# Editing a nanobody against high molecular weight rubredoxin

The target is high molecular weight rubredoxin from the Terrabacteria group, possibly a single domain of it: MDLEAKKKVLRSFTYGLYILTAQDGEEVAAGTVNWVTQASFQPPLIALGVKAESRLHALIERTGKLCLMTLAHDQKGIAQDFFKPTTREGDRLNGHPFAPSPTFGLPLLTELPYWLEAEVRHLYKGGDHSLVVAQVVEAGVRYEARPLVMWDTGWFYGG

The starting binder is a nanobody: EVQLQESGGGLVQAGGSLRLSCAASGRTDSINDMGWFRQAPGKEREFVAEIYFSDGSTYYADSVKGRFTISRDNAKNTVYLQMNSLKPEDTAVYYCAAAMGGIRIFAYWGQGTQVTVSS

The two are predicted to dock like this:
């Protein structure tokens, strides 16, 4: 396989940027993800890639529950804060305020405009990321905003 | 926290060579790859080279292929950029950068080191 061509092709994909959260008791995890898509209308499914060696993966696999939030176009700084390992201090994750989500009690960052809660329907462990297929069970809009597009951040995506 | 420190910049004549170093310290166990970027006055930051920590694979911007070589000292979490056949258009501040976590975005940066190539 031509590695230069593979890298160029994979870098050509377009993505949003999202915050993914999970929780089991006192264990919480949050992280920025980009491998996210809607996968079905009925039932309402999403599909996402989650790094296999991560706290997010462990909690999602164990609980079958996740929260996914859309970053607004001006929230590149929040995306960057969640490349780091998760640190909880009171009602803040990595310095950002959160509250429990209404259905599953998952960390819901209160600064972000769109959110959903989902139940895992399938988890495929084929590579360094697992493919998670999850059914949307609740969604909310905190305010209307243009979503953050990875291409518009000016960041270099390594593919 | 990861800290990146560049060194090795300076003034060099066209056709000359220079070697940059970048030492990573702190929580380096989650670094997936490191790279070099550069920014000339009045221009956008541009990619120069990267090295993947998992398999040692390297990638270069077209403008530097065949002239620049990125390498890594695994024992010290240090990457190097060997710059040969330097041209005045290589003049820039060179930044070391690291990507970590579940997404390959270079989010951690050094302070930069100036490279000036005189004609």

On the target, the site comprises helix residues Leu3, Glu4, Lys7, Gln80, Phe83 and Met150; strand residues Thr32, Lys51 and His129; and loop residues Asp2, Leu17, Asn34, Ser54, Lys84, Pro85 and the tail from Gly154 to Gly159.

All structures and outcomes here are computed, and none comes from an experiment. Nanobody residues are numbered sequentially along the chain. Each trial edits the baseline, the best design so far. The first baseline is the starting nanobody, which cannot be placed reliably on the target.

1. Glu50Arg and Tyr59Asn alter two CDR2 residues with no established contacts. What is the predicted consequence for binding? It is reduced. The variant also lacks a reliable placement, so no contact explains the loss, and the baseline stays.

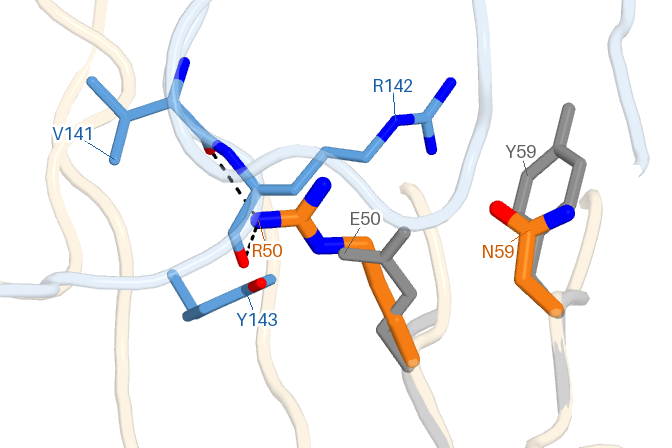
Glu50Arg and Tyr59Asn with target Val141, Arg142 and Tyr143, the old binder overlaid on the new pose; in close-ups, old side chains are gray, new ones orange and target residues blue. Only one of the repeated predictions is pictured each time, with dashes for its possible hydrogen bonds; the description keeps to bonds found in a majority of the models.

2. Consider Ile103Lys with Phe106Leu, both in CDR3 and without known partners. Do they raise, lower or preserve predicted binding? They lower it and are dropped. The complex remains uncertain, though adding a charge and removing a ring could leave the loop less nonpolar surface to bury.

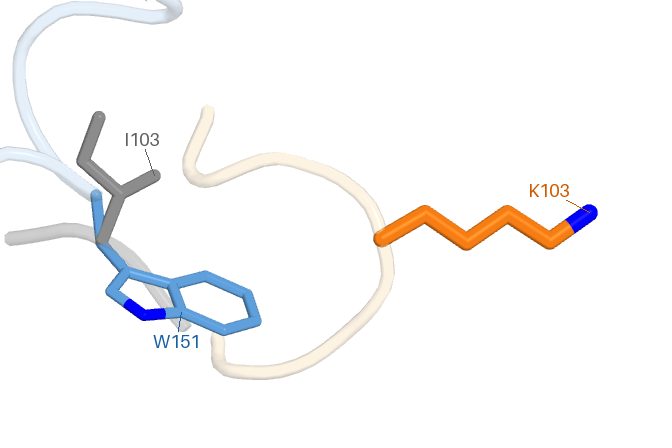
Ile103Lys with target Trp151, the old binder overlaid on the new pose.

3. Phe106Val and Tyr108Phe remove a ring and a hydroxyl from CDR3, where contacts are still undefined. Does the pair help, hurt or make no difference? It hurts predicted binding and is discarded. No dependable structure emerges to show which edit matters.

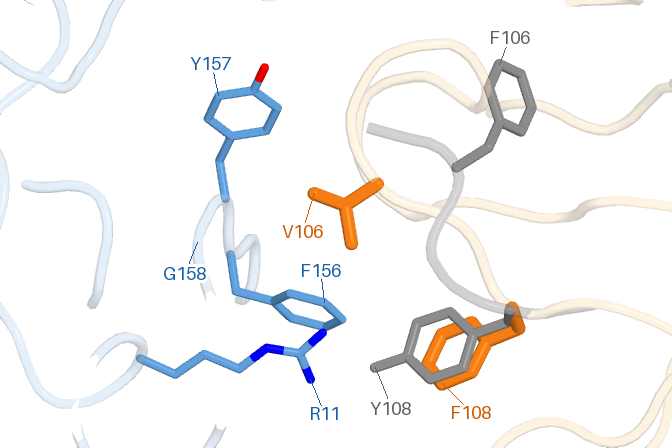
Phe106Val and Tyr108Phe with target Arg11, Phe156, Tyr157 and Gly158, the old binder overlaid on the new pose.

4. Ala107Lys puts a long, positive side chain in place of a small CDR3 residue with no assigned partner. Does it reduce predicted binding? Yes, so alanine stays. The placement is again too uncertain to say whether size or charge is responsible.

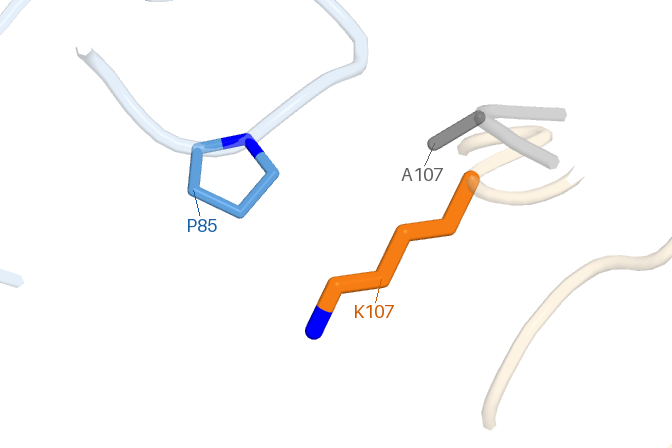
Ala107Lys with target Pro85, the old binder overlaid on the new pose.

5. Gly102Asp adds a carboxylate to CDR3, at a glycine whose contacts are unknown. Is it true that predicted binding falls below the baseline's? No, it improves, and this variant becomes the baseline. The nanobody now has a well-defined position. Asp102 packs against target Lys51 and forms a salt bridge with it, while its backbone hydrogen-bonds to target His129. The charge pair probably anchors the loop, and replacing a flexible glycine may also help.

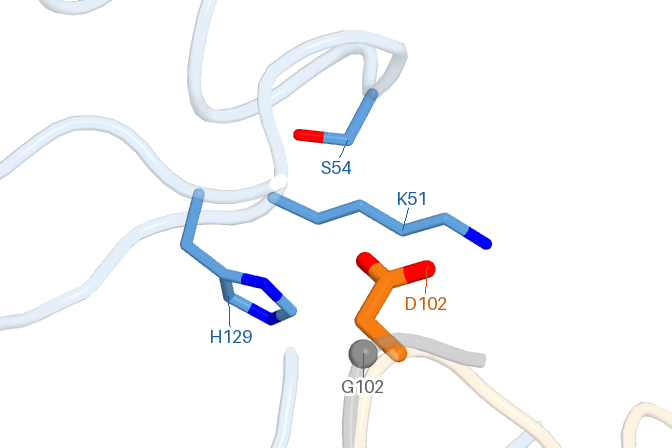
Gly102Asp with target Lys51, Ser54 and His129.

6. Met100Tyr replaces a CDR3 methionine that only grazes target Phe83. Can it be regarded as beneficial? No, predicted binding is about the same, and methionine stays. The tyrosine does rest against target Phe83 and Lys84, but this extra contact apparently adds little.

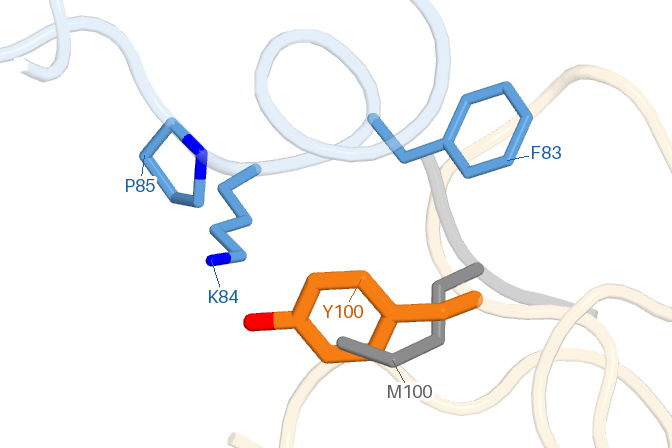
Met100Tyr with target Phe83, Lys84 and Pro85.

7. Glu50Tyr, Ile105Gln and Phe106Leu come together. Glu50 forms a salt bridge with target Lys7, and Ile105 nestles among target Phe83, Met150 and Trp155. Phe106 lies against target Phe156, with a hydrogen bond between their backbones. What happens to predicted binding? It is greatly reduced, and the edits are rejected. The nanobody no longer settles reliably. Losing a charge pair, putting an amide in a hydrophobic patch and removing an aromatic ring could each contribute.

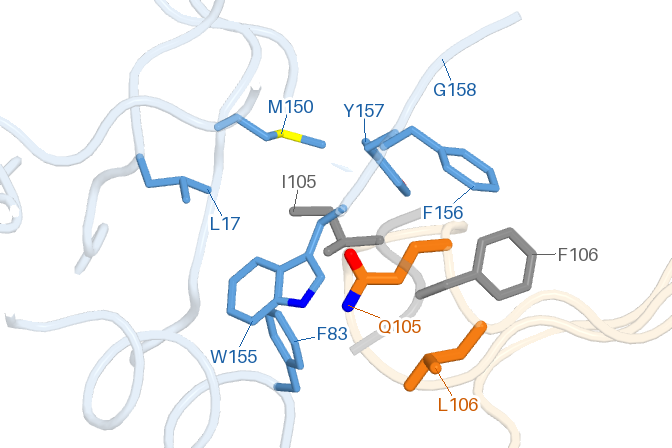
Ile105Gln and Phe106Leu with target Leu17, Phe83, Met150 and Trp155 through Gly158.

8. Consider Tyr59Phe with Phe106Asn. Tyr59 covers target Leu3, Glu4 and Lys7 and hydrogen-bonds to the Glu4 backbone, while Phe106 meets target Phe156. Is predicted binding raised, lowered or preserved? It is lowered sharply, and the baseline stands. The placement becomes uncertain. A small, polar asparagine seems a poor partner for Phe156, but the missing hydroxyl at position 59 may share the blame.

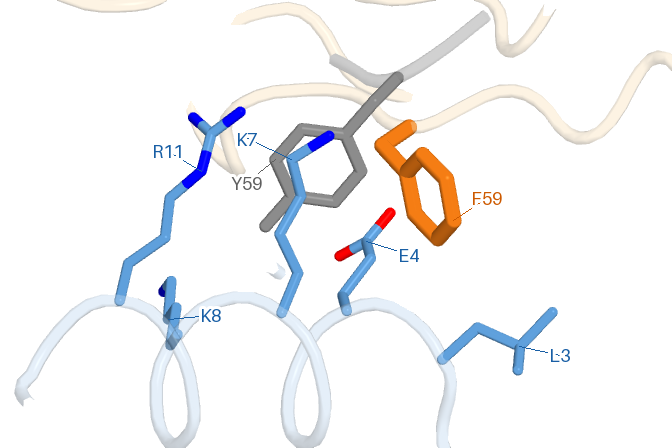
Tyr59Phe with target Leu3, Glu4, Lys7, Lys8 and Arg11.

9. Arg27Asn changes a CDR1 residue with no lasting contact, and Glu50Lys reverses the charge paired with target Lys7. Do they help, hurt or leave things level? They hurt predicted binding and are dropped. Asn27 stays clear of the target, and Lys50 merely brushes target Gly158. The salt bridge disappears, as do the bonds from binder Tyr52, Lys65 and Arg104 to target Lys7, Glu4 and Gly158, respectively. New contacts from binder Gly101 and Ile103 do not compensate. Repulsion from Lys7 is a plausible cause, though the charge reversal is not tested alone.

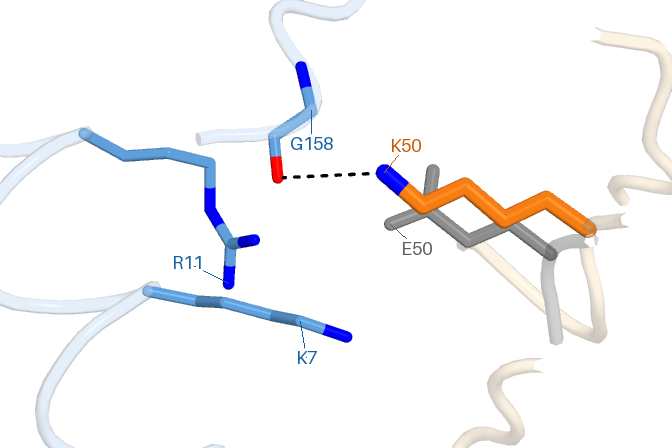
Glu50Lys with target Lys7, Arg11 and Gly158.

10. Tyr52Leu and Tyr59His replace two CDR2 tyrosines. Tyr52 leans on and hydrogen-bonds to target Lys7, and Tyr59 spans target Leu3, Glu4 and Lys7. Does the pair reduce predicted binding? No, it roughly holds, and the baseline is unchanged. Leu52 makes no regular contact and His59 only skims Lys7, while binder Ile103 gains target Val33. The tyrosines' contacts therefore look dispensable, which points toward Phe106Asn as the likelier problem in trial 8.

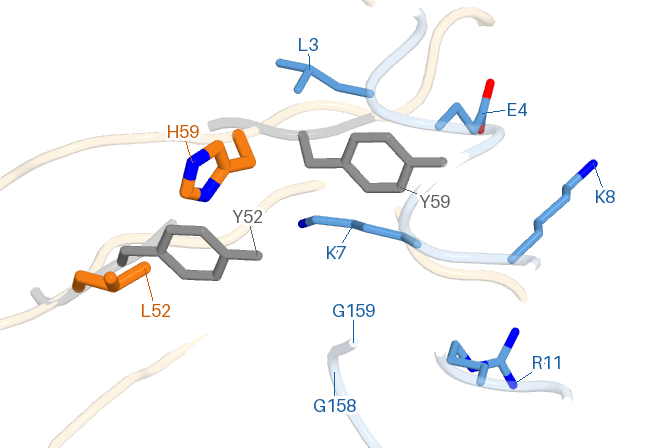
Tyr59His and Tyr52Leu with target Leu3, Glu4, Lys7, Lys8, Arg11, Gly158 and Gly159.

11. Ile103Val and Arg104His alter neighbours in CDR3. Ile103 touches target Thr32 and Phe83. Arg104 hydrogen-bonds to the backbones of target Gly158 and Gly159, and sits near the like charge of target Lys7. Is it true that predicted binding gets worse? No, it gets better, and both edits join the baseline. Val103 retains Phe83, and His104 keeps the backbone pairing with Gly158 while also packing against it. Binder Trp109 and Asp62 gain target Phe156 and Glu4, respectively, although binder Lys65 loses its salt bridge and binder Glu1 nears the like-charged target Asp81. A mostly neutral histidine may relieve repulsion from Lys7, but neither edit is isolated.

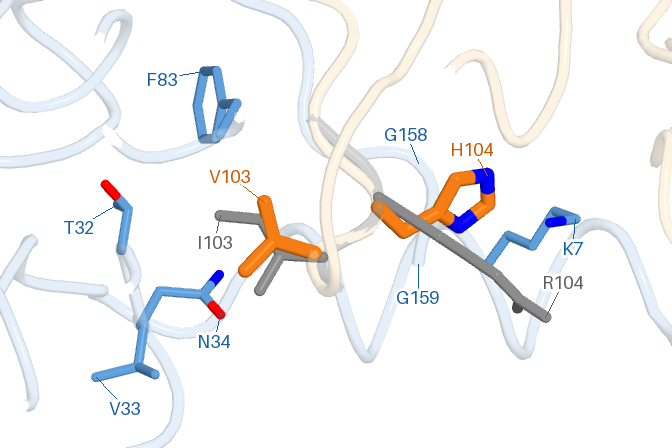
Arg104His and Ile103Val with target Lys7, Thr32, Val33, Asn34, Phe83, Gly158 and Gly159.

12. Ser30Arg, Tyr52Lys and Phe106Asn involve all three CDRs. Ser30 and Tyr52 lightly touch target Pro85 and Lys7, respectively. Phe106 pairs backbones with target Phe156 and rests on it and Gly158. Can the set be regarded as beneficial? No, it is highly detrimental to predicted binding and is discarded. No reliable placement remains. Phe106Asn is shared with trial 8, which strengthens the suspicion that the ring matters.

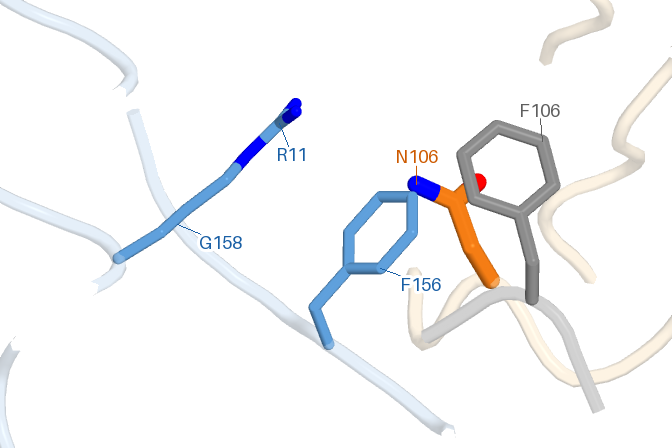
Phe106Asn with target Arg11, Phe156 and Gly158.

13. Val103Ile restores isoleucine beside target Phe83, and His104Val replaces the ring lying on target Gly158. What is the predicted effect on binding? It is much reduced, so both are rejected. The complex loses its defined arrangement. Since earlier designs dock with Ile103, the likelier cause is Val104, whose branched side chain may fit poorly against the target's tail.

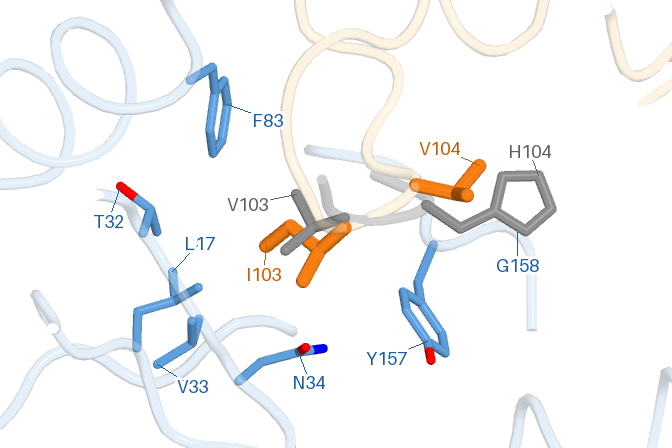
Val103Ile and His104Val with target Leu17, Thr32, Val33, Asn34, Phe83, Tyr157 and Gly158.

14. Consider Asp33Tyr with Tyr52Lys. Asp33 in CDR1 has no consistent partner, and Tyr52 just reaches target Lys7. Do they raise, lower or preserve predicted binding? They raise it and are carried forward. Neither new residue makes a lasting contact, so the contacts offer no direct explanation. Elsewhere, binder Arg45 gains a hydrogen bond to the target Gly154 backbone, and binder Asp62 nears the like-charged target Asp2. Binder Asp102 loses target His129, and Phe106 loses target Gly158. Tyr52Lys, also present in trial 12, is evidently tolerable here.

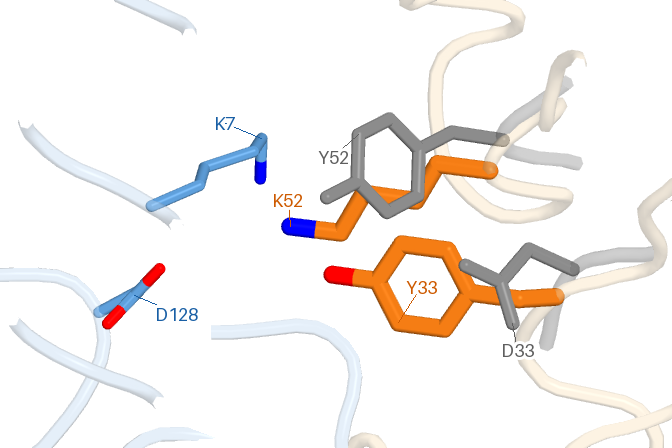
Tyr52Lys and Asp33Tyr with target Lys7 and Asp128.

15. Val103His and His104Tyr enlarge the residues resting on target Phe83 and Gly158. Are they helpful, harmful or neutral? They are about neutral for predicted binding, and the baseline stays. His103 keeps Phe83 and hydrogen-bonds to the target Thr32 backbone. Tyr104 keeps the backbone pairing, covers target Gly158 and Gly159, and hydrogen-bonds to target Lys7. Binder Tyr108 loses Phe83, which may offset these gains. Position 104 seems able to take either ring.

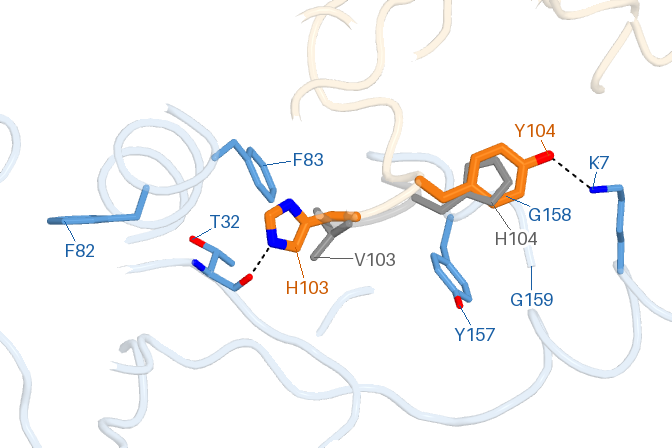
His104Tyr and Val103His with target Lys7, Thr32, Phe82, Phe83, Tyr157, Gly158 and Gly159.

16. Val103Ile is now paired with His104Gly, again at the residues touching target Phe83 and Gly158. Does this reduce predicted binding? Yes, greatly, and the pair is dropped. Ile103 reaches target Thr32 and Phe83, and binder Asp102 regains target His129, but binder Arg45 loses its hydrogen bond. Gly104 keeps the backbone bond to Gly158 without packing against it. That bond alone is probably insufficient, and glycine may loosen the loop, although Ile103 accompanies this loss as it does in trial 13.

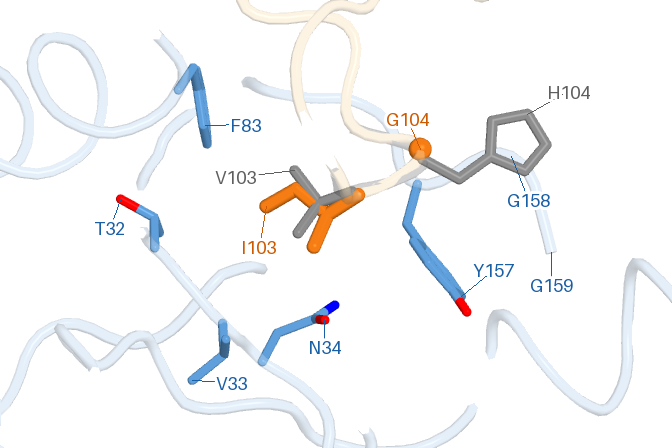
Val103Ile and His104Gly with target Thr32, Val33, Asn34, Phe83, Tyr157, Gly158 and Gly159.

17. Arg27Glu and Met34Thr in CDR1 come with Gly56Asp in CDR2. Arg27 grazes target Lys84, and the other two have no regular partners. Is it true that the variant is predicted to bind less well than the baseline? No, it is predicted to bind better, and all three edits are kept. Glu27 packs against Lys84 and forms a salt bridge, while Thr34 and Asp56 stay out of contact. Turning like charges into opposite ones is the most apparent reason, though the other edits may contribute.

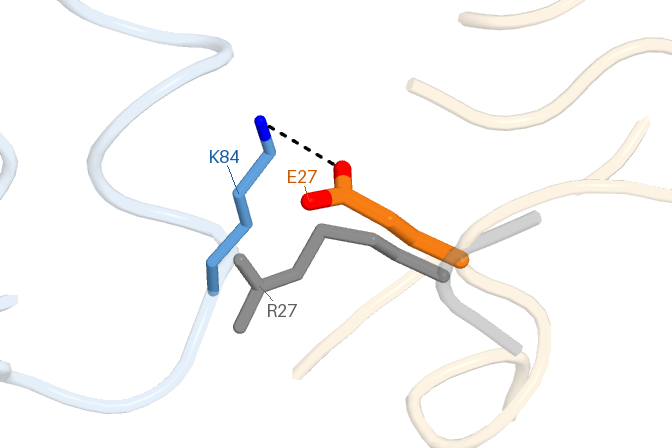
Arg27Glu with target Lys84.

The best design overall comes from trial 17: EVQLQESGGGLVQAGGSLRLSCAASGETDSINYTGWFRQAPGKEREFVAEIKFSDDSTYYADSVKGRFTISRDNAKNTVYLQMNSLKPEDTAVYYCAAAMGDVHIFAYWGQGTQVTVSS

It carries Arg27Glu, Asp33Tyr, Met34Thr, Tyr52Lys, Gly56Asp, Gly102Asp, Ile103Val and Arg104His. Its predicted binding is far better than that of the starting nanobody, and its interface is modelled with confidence.

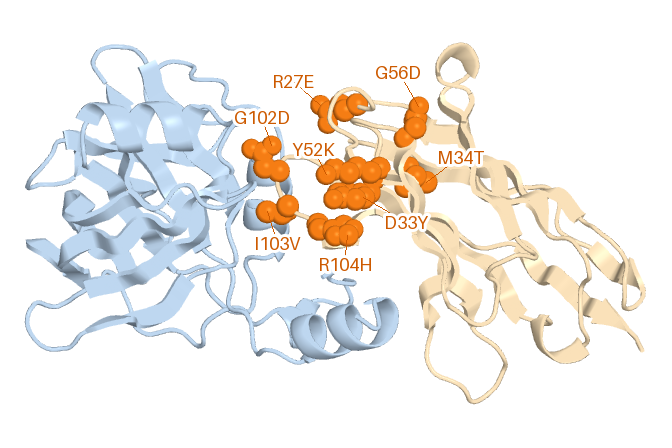
The whole final complex, with the target pale blue, the binder pale orange and side chains that differ from the start as orange spheres.

The predictions favor a CDR3 that pairs backbones with the target's tail and covers the nearby hydrophobic surface. Binder Val103 meets target Phe83, and Ile105 fits among Phe83, Met150 and Trp155. Phe106 lies on target Phe156, joined by framework residues Phe37, Phe47 and Trp109, while Ala107 and Tyr108 hydrogen-bond to target Gln80. At position 104, histidine or tyrosine suits the surface of target Gly158.

Around this core, the predictions favor acidic side chains facing target lysines: Asp102 for Lys51, the only gain traced to a single edit, and Glu27 for Lys84. The CDR2 tyrosines look more negotiable, and added contacts at positions 100, 103 and 104 do not guarantee a gain.

The predictions disfavor lysine at 107. They also disfavor variants that replace Phe106, make position 105 polar, put valine or glycine at 104, or place a positive charge at 50 near target Lys7, though each of these is seen only alongside other edits.